# Mutating an antibody Fv against a RidA family protein

The target is a RidA family protein from Microbacteriaceae. The site addressed here is a largely helical surface, bordered by loop and strand residues, where acidic side chains lie among nonpolar ones. The binder is an antibody Fv made of a VH and a VL chain. All structures and changes in binding described here come from computation, not measurement.

Target sequence: MTEIIRTPGQSSVLPGAVRAGNLILTSGAIGTSVFATLRTEERTPFPQQAAEALAEVIRHVEDAGGTKDTILRIEVFLASKDFYPAWNAEFQKVWPEPGPARSVAIVELANPAILIELHAVAVAAE

Starting Fv: VH: EVQLQQSGPELVKPGASVKISCKASGYTFTDYHMNWVKQSHGKSLEWIGNINTRFGTTSYNQKFKGKATLTVDKSSTTAYMELRSLTSEDSAVYYCTRLDRSTGSLDYWGQGTTLTVSS VL: DIVMTQSHKFMSTSVGDRVSITCKASQDILYYLAWYQQKPGQSPKLLIYSASSRYTGVPDRFTGSGSGTDFTFTISSVQAEDLAVYYCQQGYYSERTFGGGTKLEIK

Here is the predicted structure of the unmutated complex.
């Protein structure tokens, strides 16, 4: 029976990651500054949201026993296709050489203050 | 009260290895990663690496790959750093320090372990 | 690697003066920046985390500011016990790097 381990996330209900054996799956990660704006008309600028969300998803992988370099796949939800160039710039800062597999979709996110949400699939580091 | 208690000073010959211990108390050991930092005499701080105390996974500054090995013993809440193939350039004070993963900052530090590598 | 630069190795000041120490990152690290104080013969001590947040028990005269690549640590009224080396440290992703340190000397 494979043990299922849950590591802390951004809330008491939603884990940062769930791990089974070597497989690590993160919850959706959003910019940490966005939480203060969810009930307001303020918007954290997209570049800041992207950088924060990427730092958060990496932290969730690390807390579950992975590393930045054991991430297999990043799934990216963007609120607008206009954000793709800024997202790509942030991705390339973290992985300037070939990194995780990547997919990008344009979607309506759960709150209009959220401009990007990241999901990672990773494996534990040896 | 959070405390990180390191093993005492070491005087060793070139080519040898040394294992420095860091005993943690006053908090849940597996809730925080442990980091190690080198400070050469009168010089700046250098980050050596990180160990996830829950899973034992490590990440190293490239400069210290092959030089340092980080381990933990959860039952004794003790972190270890082994330094191998010692040279005079390894003479320094070494600190263990606790990582707050949410901020990326190092909030508690051990007292330091002085390593002297001398022929 | 993210390089952290503290342009002044030494600063000399007097009790009661306001002093500011600067730190520059080689790339944008948002607010993932900490400041440490190391008094002679002691281990480093965390003063400021997340660029501007004071750690528990740190006196009000110590403040941090900045974001992105440019950061400032300020002592609003220097006291004799503030003789120390001050280090900045980035903690953006998995890696940590320190500035070269700034030694504050009290006249």

Residues are numbered sequentially along each chain. In the starting model, VL faces the target helices bearing Glu52 and Glu90, VH covers the helix end and loop around target Asp63 and Gly65, and both chains reach target Glu62. Each variant is built on and compared with the template, the best design so far.

1. The first variant is VL Asp28Leu/Ser94Asp. Asp28, in CDR-L1, only grazes target Lys93, while Ser94, in CDR-L3, hydrogen-bonds to target Glu62. Should the binder carry both mutations, its predicted affinity falls sharply, so the template is unchanged. No reliable bound arrangement emerges. Repulsion between the new aspartate and target Glu62 is a plausible cause, although the two mutations cannot be separated here.

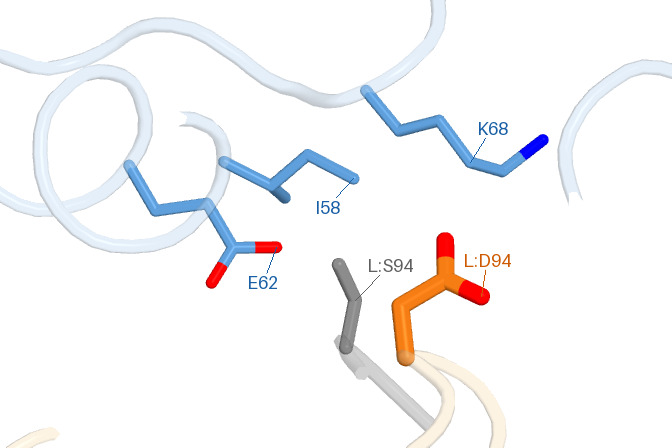
VL Ser94Asp near target Ile58, Glu62 and Lys68, with the old side chain in gray, the new one in orange and target residues in blue. Throughout, dashed lines are the polar contacts of just the one model drawn; the text goes by what most predictions agree on, which may be fewer bonds.

2. VL Tyr93Asn replaces a CDR-L3 tyrosine that lies against target Ile58 and Val94 and hydrogen-bonds to target Glu90. The computed effect on binding is unfavorable, and the tyrosine stays. Asparagine makes no lasting contact, although VH Arg101 gains a backbone hydrogen bond with target Arg59 and VL Tyr31 settles against target Glu52. The short polar side chain probably leaves a nonpolar patch uncovered.

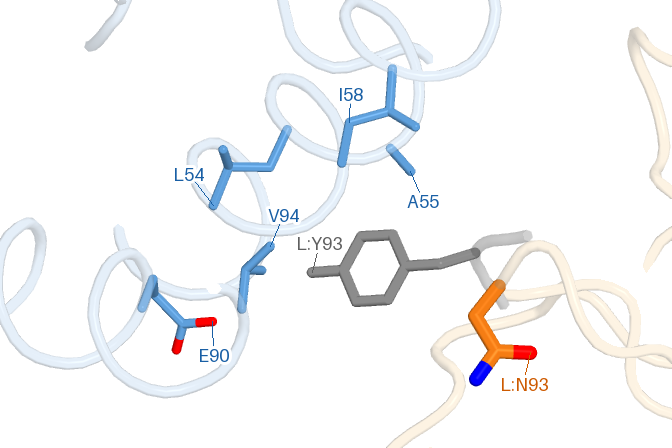
VL Tyr93Asn with target Leu54, Ala55, Ile58, Glu90 and Val94.

3. VL Tyr31Leu alters a CDR-L1 residue that hydrogen-bonds to target Thr32 and Glu52. Incorporating it is expected to reduce affinity, and it is set aside. The model cannot place this variant with confidence. Leucine has neither the reach nor the hydroxyl of tyrosine, so loss of those bonds is a likely explanation.

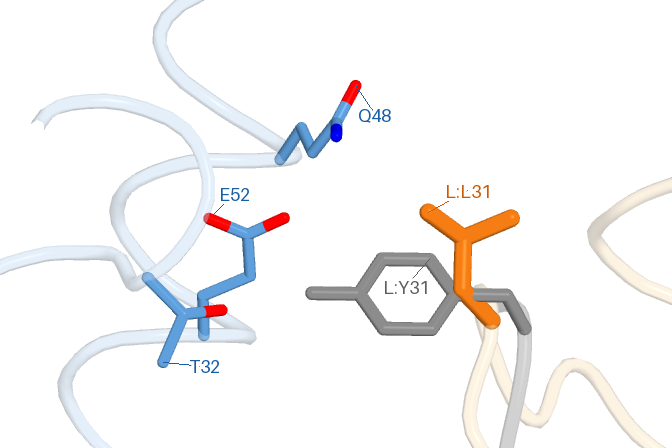
VL Tyr31Leu with target Thr32, Gln48 and Glu52.

4. VL Ser94Thr adds a methyl group to the serine that bonds to target Glu62. With threonine here, modelled affinity holds about steady, and the template keeps serine. The hydrogen bond persists, and VL Tyr31 gains packing against target Glu52. Either hydroxyl appears able to serve the Glu62 carboxylate.

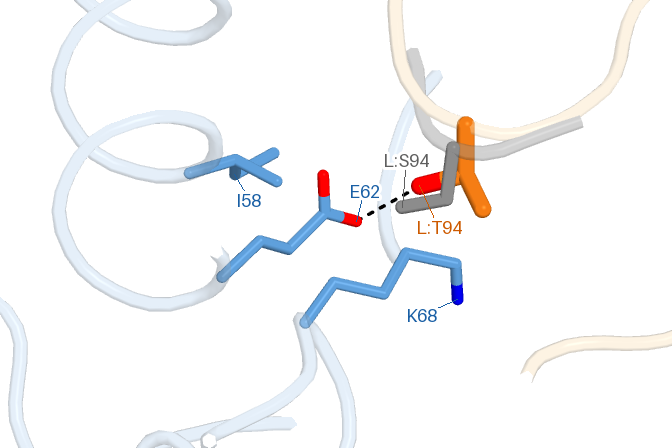
VL Ser94Thr with target Ile58, Glu62 and Lys68.

5. VL Tyr92Phe removes the hydroxyl from a CDR-L3 tyrosine that hydrogen-bonds to target Glu90. The prediction is essentially no effect on binding, and the mutation is not adopted. Phenylalanine merely brushes target Ala51 and Ala55, while VL Tyr31 again rests against target Glu52. The lost bond seems to be worth little, perhaps because water can replace it.

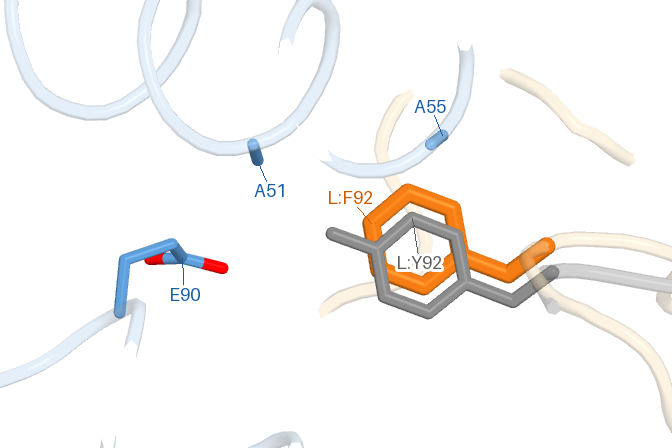
VL Tyr92Phe with target Ala51, Ala55 and Glu90.

6. VH Phe55His changes a CDR-H2 ring that nestles among target Ile5, Arg19, Ala64 and Gly65. Incorporating histidine is predicted to reduce affinity greatly, so phenylalanine remains. No dependable complex is obtained. A smaller, more polar ring is presumably a poor match for the nonpolar parts of this surface.

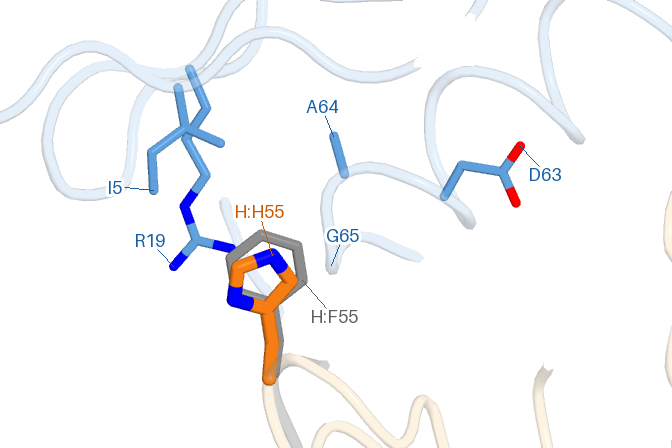
VH Phe55His, overlaid on the template's pose, with target Ile5, Arg19, Asp63, Ala64 and Gly65.

7. VL Ser94Ala removes the hydroxyl that bonds to target Glu62. Should the binder carry alanine here, its computed affinity falls steeply, and serine is retained. The binding mode becomes uncertain. Since threonine is tolerated and alanine is not, the hydroxyl appears important. The contrast with VL Tyr92 suggests that hydrogen bonds to glutamate can differ widely in value.

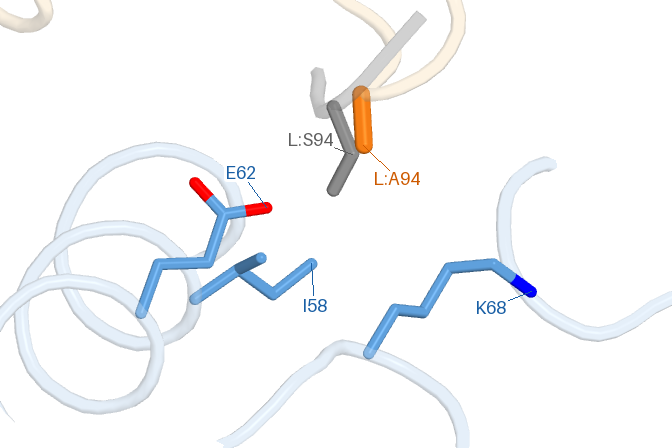
VL Ser94Ala with target Ile58, Glu62 and Lys68.

8. VH His33Phe exchanges a CDR-H1 ring that rests against target Glu62. The predicted effect on binding is favorable, and this variant becomes the template. Phenylalanine contacts the same glutamate. VH Thr57 gains a hydrogen bond to the backbone of target Gly65 and loses contact with target Ala125, while VL Tyr31 gains packing against target Glu52. The larger ring may fill the space more fully and adjust how the Fv sits.

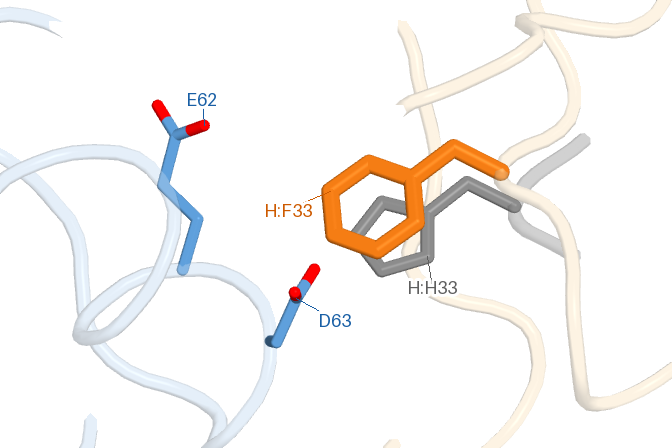
VH His33Phe with target Glu62 and Asp63.

9. VH Phe33Ser/Asn52Leu changes two partners of target Glu62: the ring that lies against it and the CDR-H2 asparagine that hydrogen-bonds to its backbone. Incorporating the pair is expected to reduce affinity severely, and the template stands. The model finds no convincing placement. Serine lacks the ring's bulk and the leucine side chain cannot hydrogen-bond, so either mutation could be responsible.

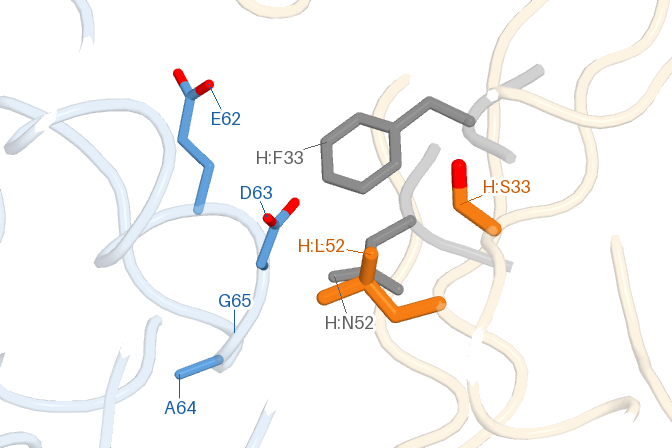
VH Phe33Ser/Asn52Leu with target Glu62, Asp63, Ala64 and Gly65.

10. VH Arg101Lys/VL Tyr31Leu involves both chains. In the template, Arg101 of CDR-H3 forms salt bridges with target Glu62 and Asp63 and bonds to the backbone of target Arg59. VL Tyr31 lies against target Glu52 and hydrogen-bonds to it. With both mutations, predicted affinity falls sharply, and neither is kept. Lysine contacts target Arg59 and Asp63 but forms a salt bridge only with Asp63, and leucine just skims target Gln48. VH Thr57, VL Leu30 and VL Tyr92 also lose contacts. Lysine probably cannot match arginine's branched bonding, but its share of the loss is unclear because VL Tyr31Leu is unfavorable alone.

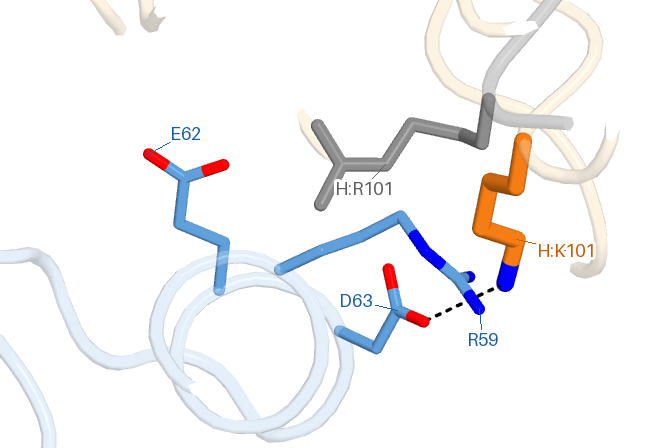
VH Arg101Lys with target Arg59, Glu62 and Asp63.

11. VL Tyr93Val replaces a tyrosine that now leans on target Val94. The modelled effect on binding is unfavorable, and the template is unchanged. Valine makes no consistent contact. VL Tyr92 loses its bond to target Glu90, while VH Arg101 gains a backbone hydrogen bond with target Arg59. Valine, like asparagine, may be too short, which suggests that nonpolar character alone is insufficient.

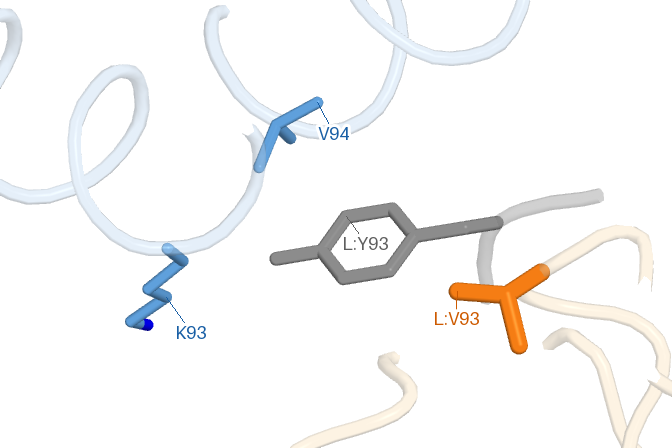
VL Tyr93Val with target Lys93 and Val94.

12. VL Tyr32Thr/Tyr92Glu replaces two aromatic residues. Tyr32, in CDR-L1, lightly touches target Glu52 and Ala55, while VL Tyr92 contacts target Ala51 and bonds to target Glu90. Incorporating both is predicted to reduce affinity greatly, so both tyrosines stay. No trustworthy complex results. Added negative charge near an acidic surface and the loss of the rings are both possible causes.

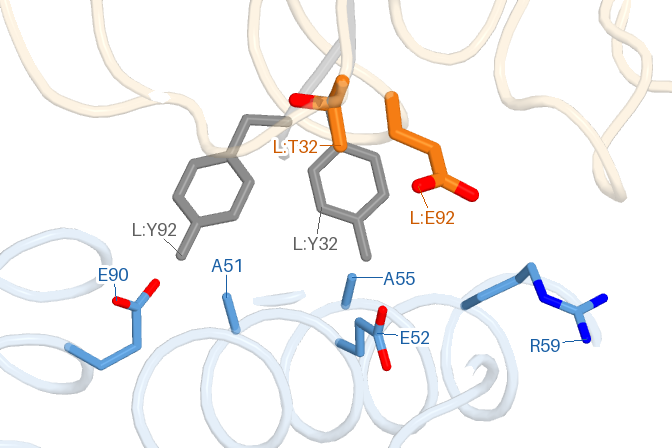
VL Tyr32Thr/Tyr92Glu, overlaid on the template's pose, with target Ala51, Glu52, Ala55, Arg59 and Glu90.

13. VH Phe33Val/Phe55Leu puts aliphatic side chains in place of the ring on target Glu62 and the ring among target Ile5, Arg19, Ala64 and Gly65. Should the binder carry this pair, its computed affinity falls far below that of the template, which is retained. The bound orientation is unresolved. Broad, flat rings may suit these surfaces better, though the variant does not show which matters more.

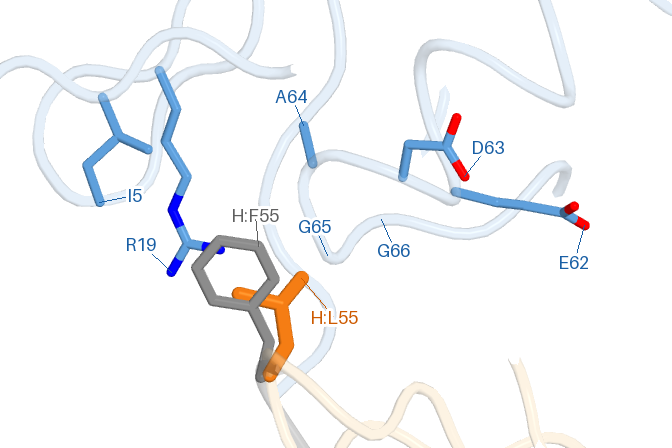
VH Phe55Leu, overlaid on the template's pose, with target Ile5, Arg19 and Glu62 through Gly66.

14. VL Gly91Lys/Tyr93Leu alters CDR-L3, where Gly91 has no persistent target contact and Tyr93 rests on target Val94. The predicted effect on binding is favorable, and both mutations enter the template. Leucine contacts target Ala55 as well as Val94, lysine finds no regular partner, and VL Tyr92 loses its bond to target Glu90. Leucine plausibly offers the reach that valine lacks without the polarity of asparagine. An indirect contribution from lysine, through loop shape or charge, cannot be excluded.

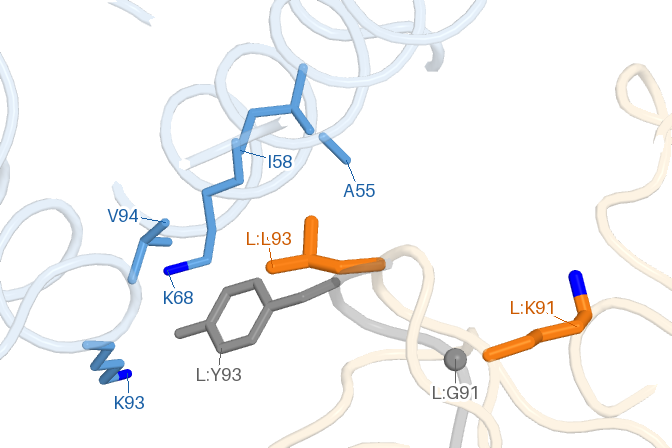
VL Gly91Lys/Tyr93Leu with target Ala55, Ile58, Lys68, Lys93 and Val94.

15. VH Thr57Ser trims a CDR-H2 residue that lies against target Gly65 and hydrogen-bonds to its backbone. Incorporating serine is expected to boost affinity, and the variant becomes the template. Serine keeps the packing but not the hydrogen bond. The contacts do not explain the gain.

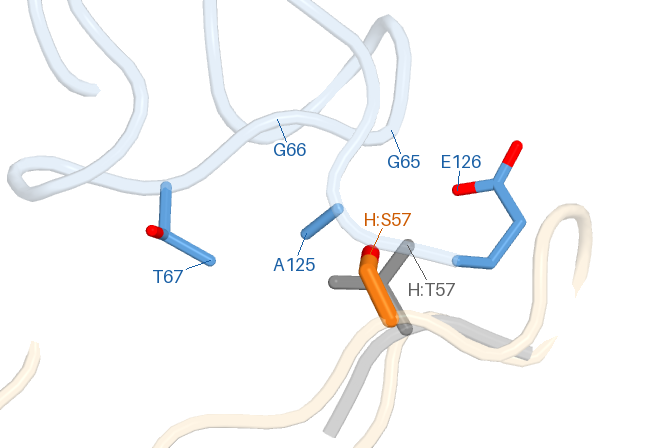
VH Thr57Ser with target Gly65, Gly66, Thr67, Ala125 and Glu126.

16. VL Ser94Asn substitutes an amide for the hydroxyl that bonds to target Glu62. Should the binder carry asparagine here, its predicted affinity falls, so serine stays. Asparagine still bonds to that glutamate, but VL Tyr92 loses a hydrogen bond to the backbone of target Ala51 and its contact with target Ala55. The bulkier donor may displace CDR-L3, implying that size matters here as well as hydrogen bonding.

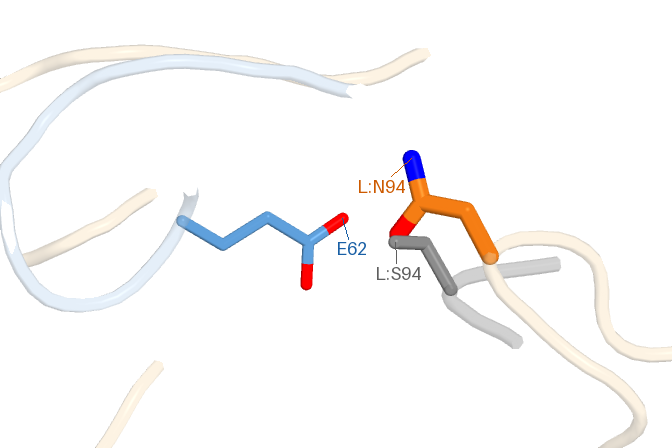
VL Ser94Asn with target Glu62.

The best design is variant 15, which carries VH His33Phe/Thr57Ser and VL Gly91Lys/Tyr93Leu. It is predicted to bind far better than the starting Fv, and its interface is modelled with confidence.

Final Fv: VH: EVQLQQSGPELVKPGASVKISCKASGYTFTDYFMNWVKQSHGKSLEWIGNINTRFGSTSYNQKFKGKATLTVDKSSTTAYMELRSLTSEDSAVYYCTRLDRSTGSLDYWGQGTTLTVSS VL: DIVMTQSHKFMSTSVGDRVSITCKASQDILYYLAWYQQKPGQSPKLLIYSASSRYTGVPDRFTGSGSGTDFTFTISSVQAEDLAVYYCQQKYLSERTFGGGTKLEIK

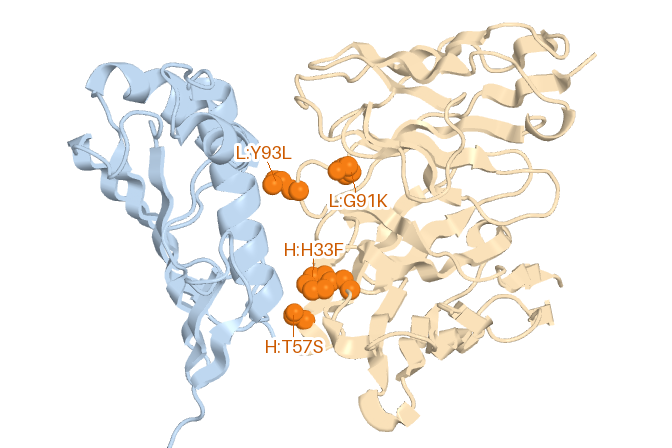
The final complex, with the target in pale blue, the binder in pale orange and side chains that differ from the start as orange spheres.

The predictions favor a binder that surrounds target Glu62, with a phenyl ring at VH position 33 and a small hydroxyl side chain, serine or threonine, at VL position 94. VH Asn52 bonds to that glutamate's backbone and VH Arg101 bridges it and target Asp63, although neither binder residue is tested alone. Nearby, the models prefer phenylalanine at VH position 55, against target Ile5, Arg19, Ala64 and Gly65, and serine over threonine at VH position 57.

On VL, they favor Tyr31 for its bonds to target Thr32 and Glu52, and a side chain at position 93 with enough nonpolar reach to cover target Ala55, Ile58 and Val94. Leucine, accompanied by VL Lys91, does best among those tried. The bond from VL Tyr92 to target Glu90 appears dispensable. The predictions argue against histidine at VH position 55, leucine at VL position 31, short side chains at VL position 93 and loss of the hydroxyl at VL position 94. On the weaker evidence of paired mutations, they also disfavor small residues at VH position 33 and new acidic residues in CDR-L3 facing the target's glutamates.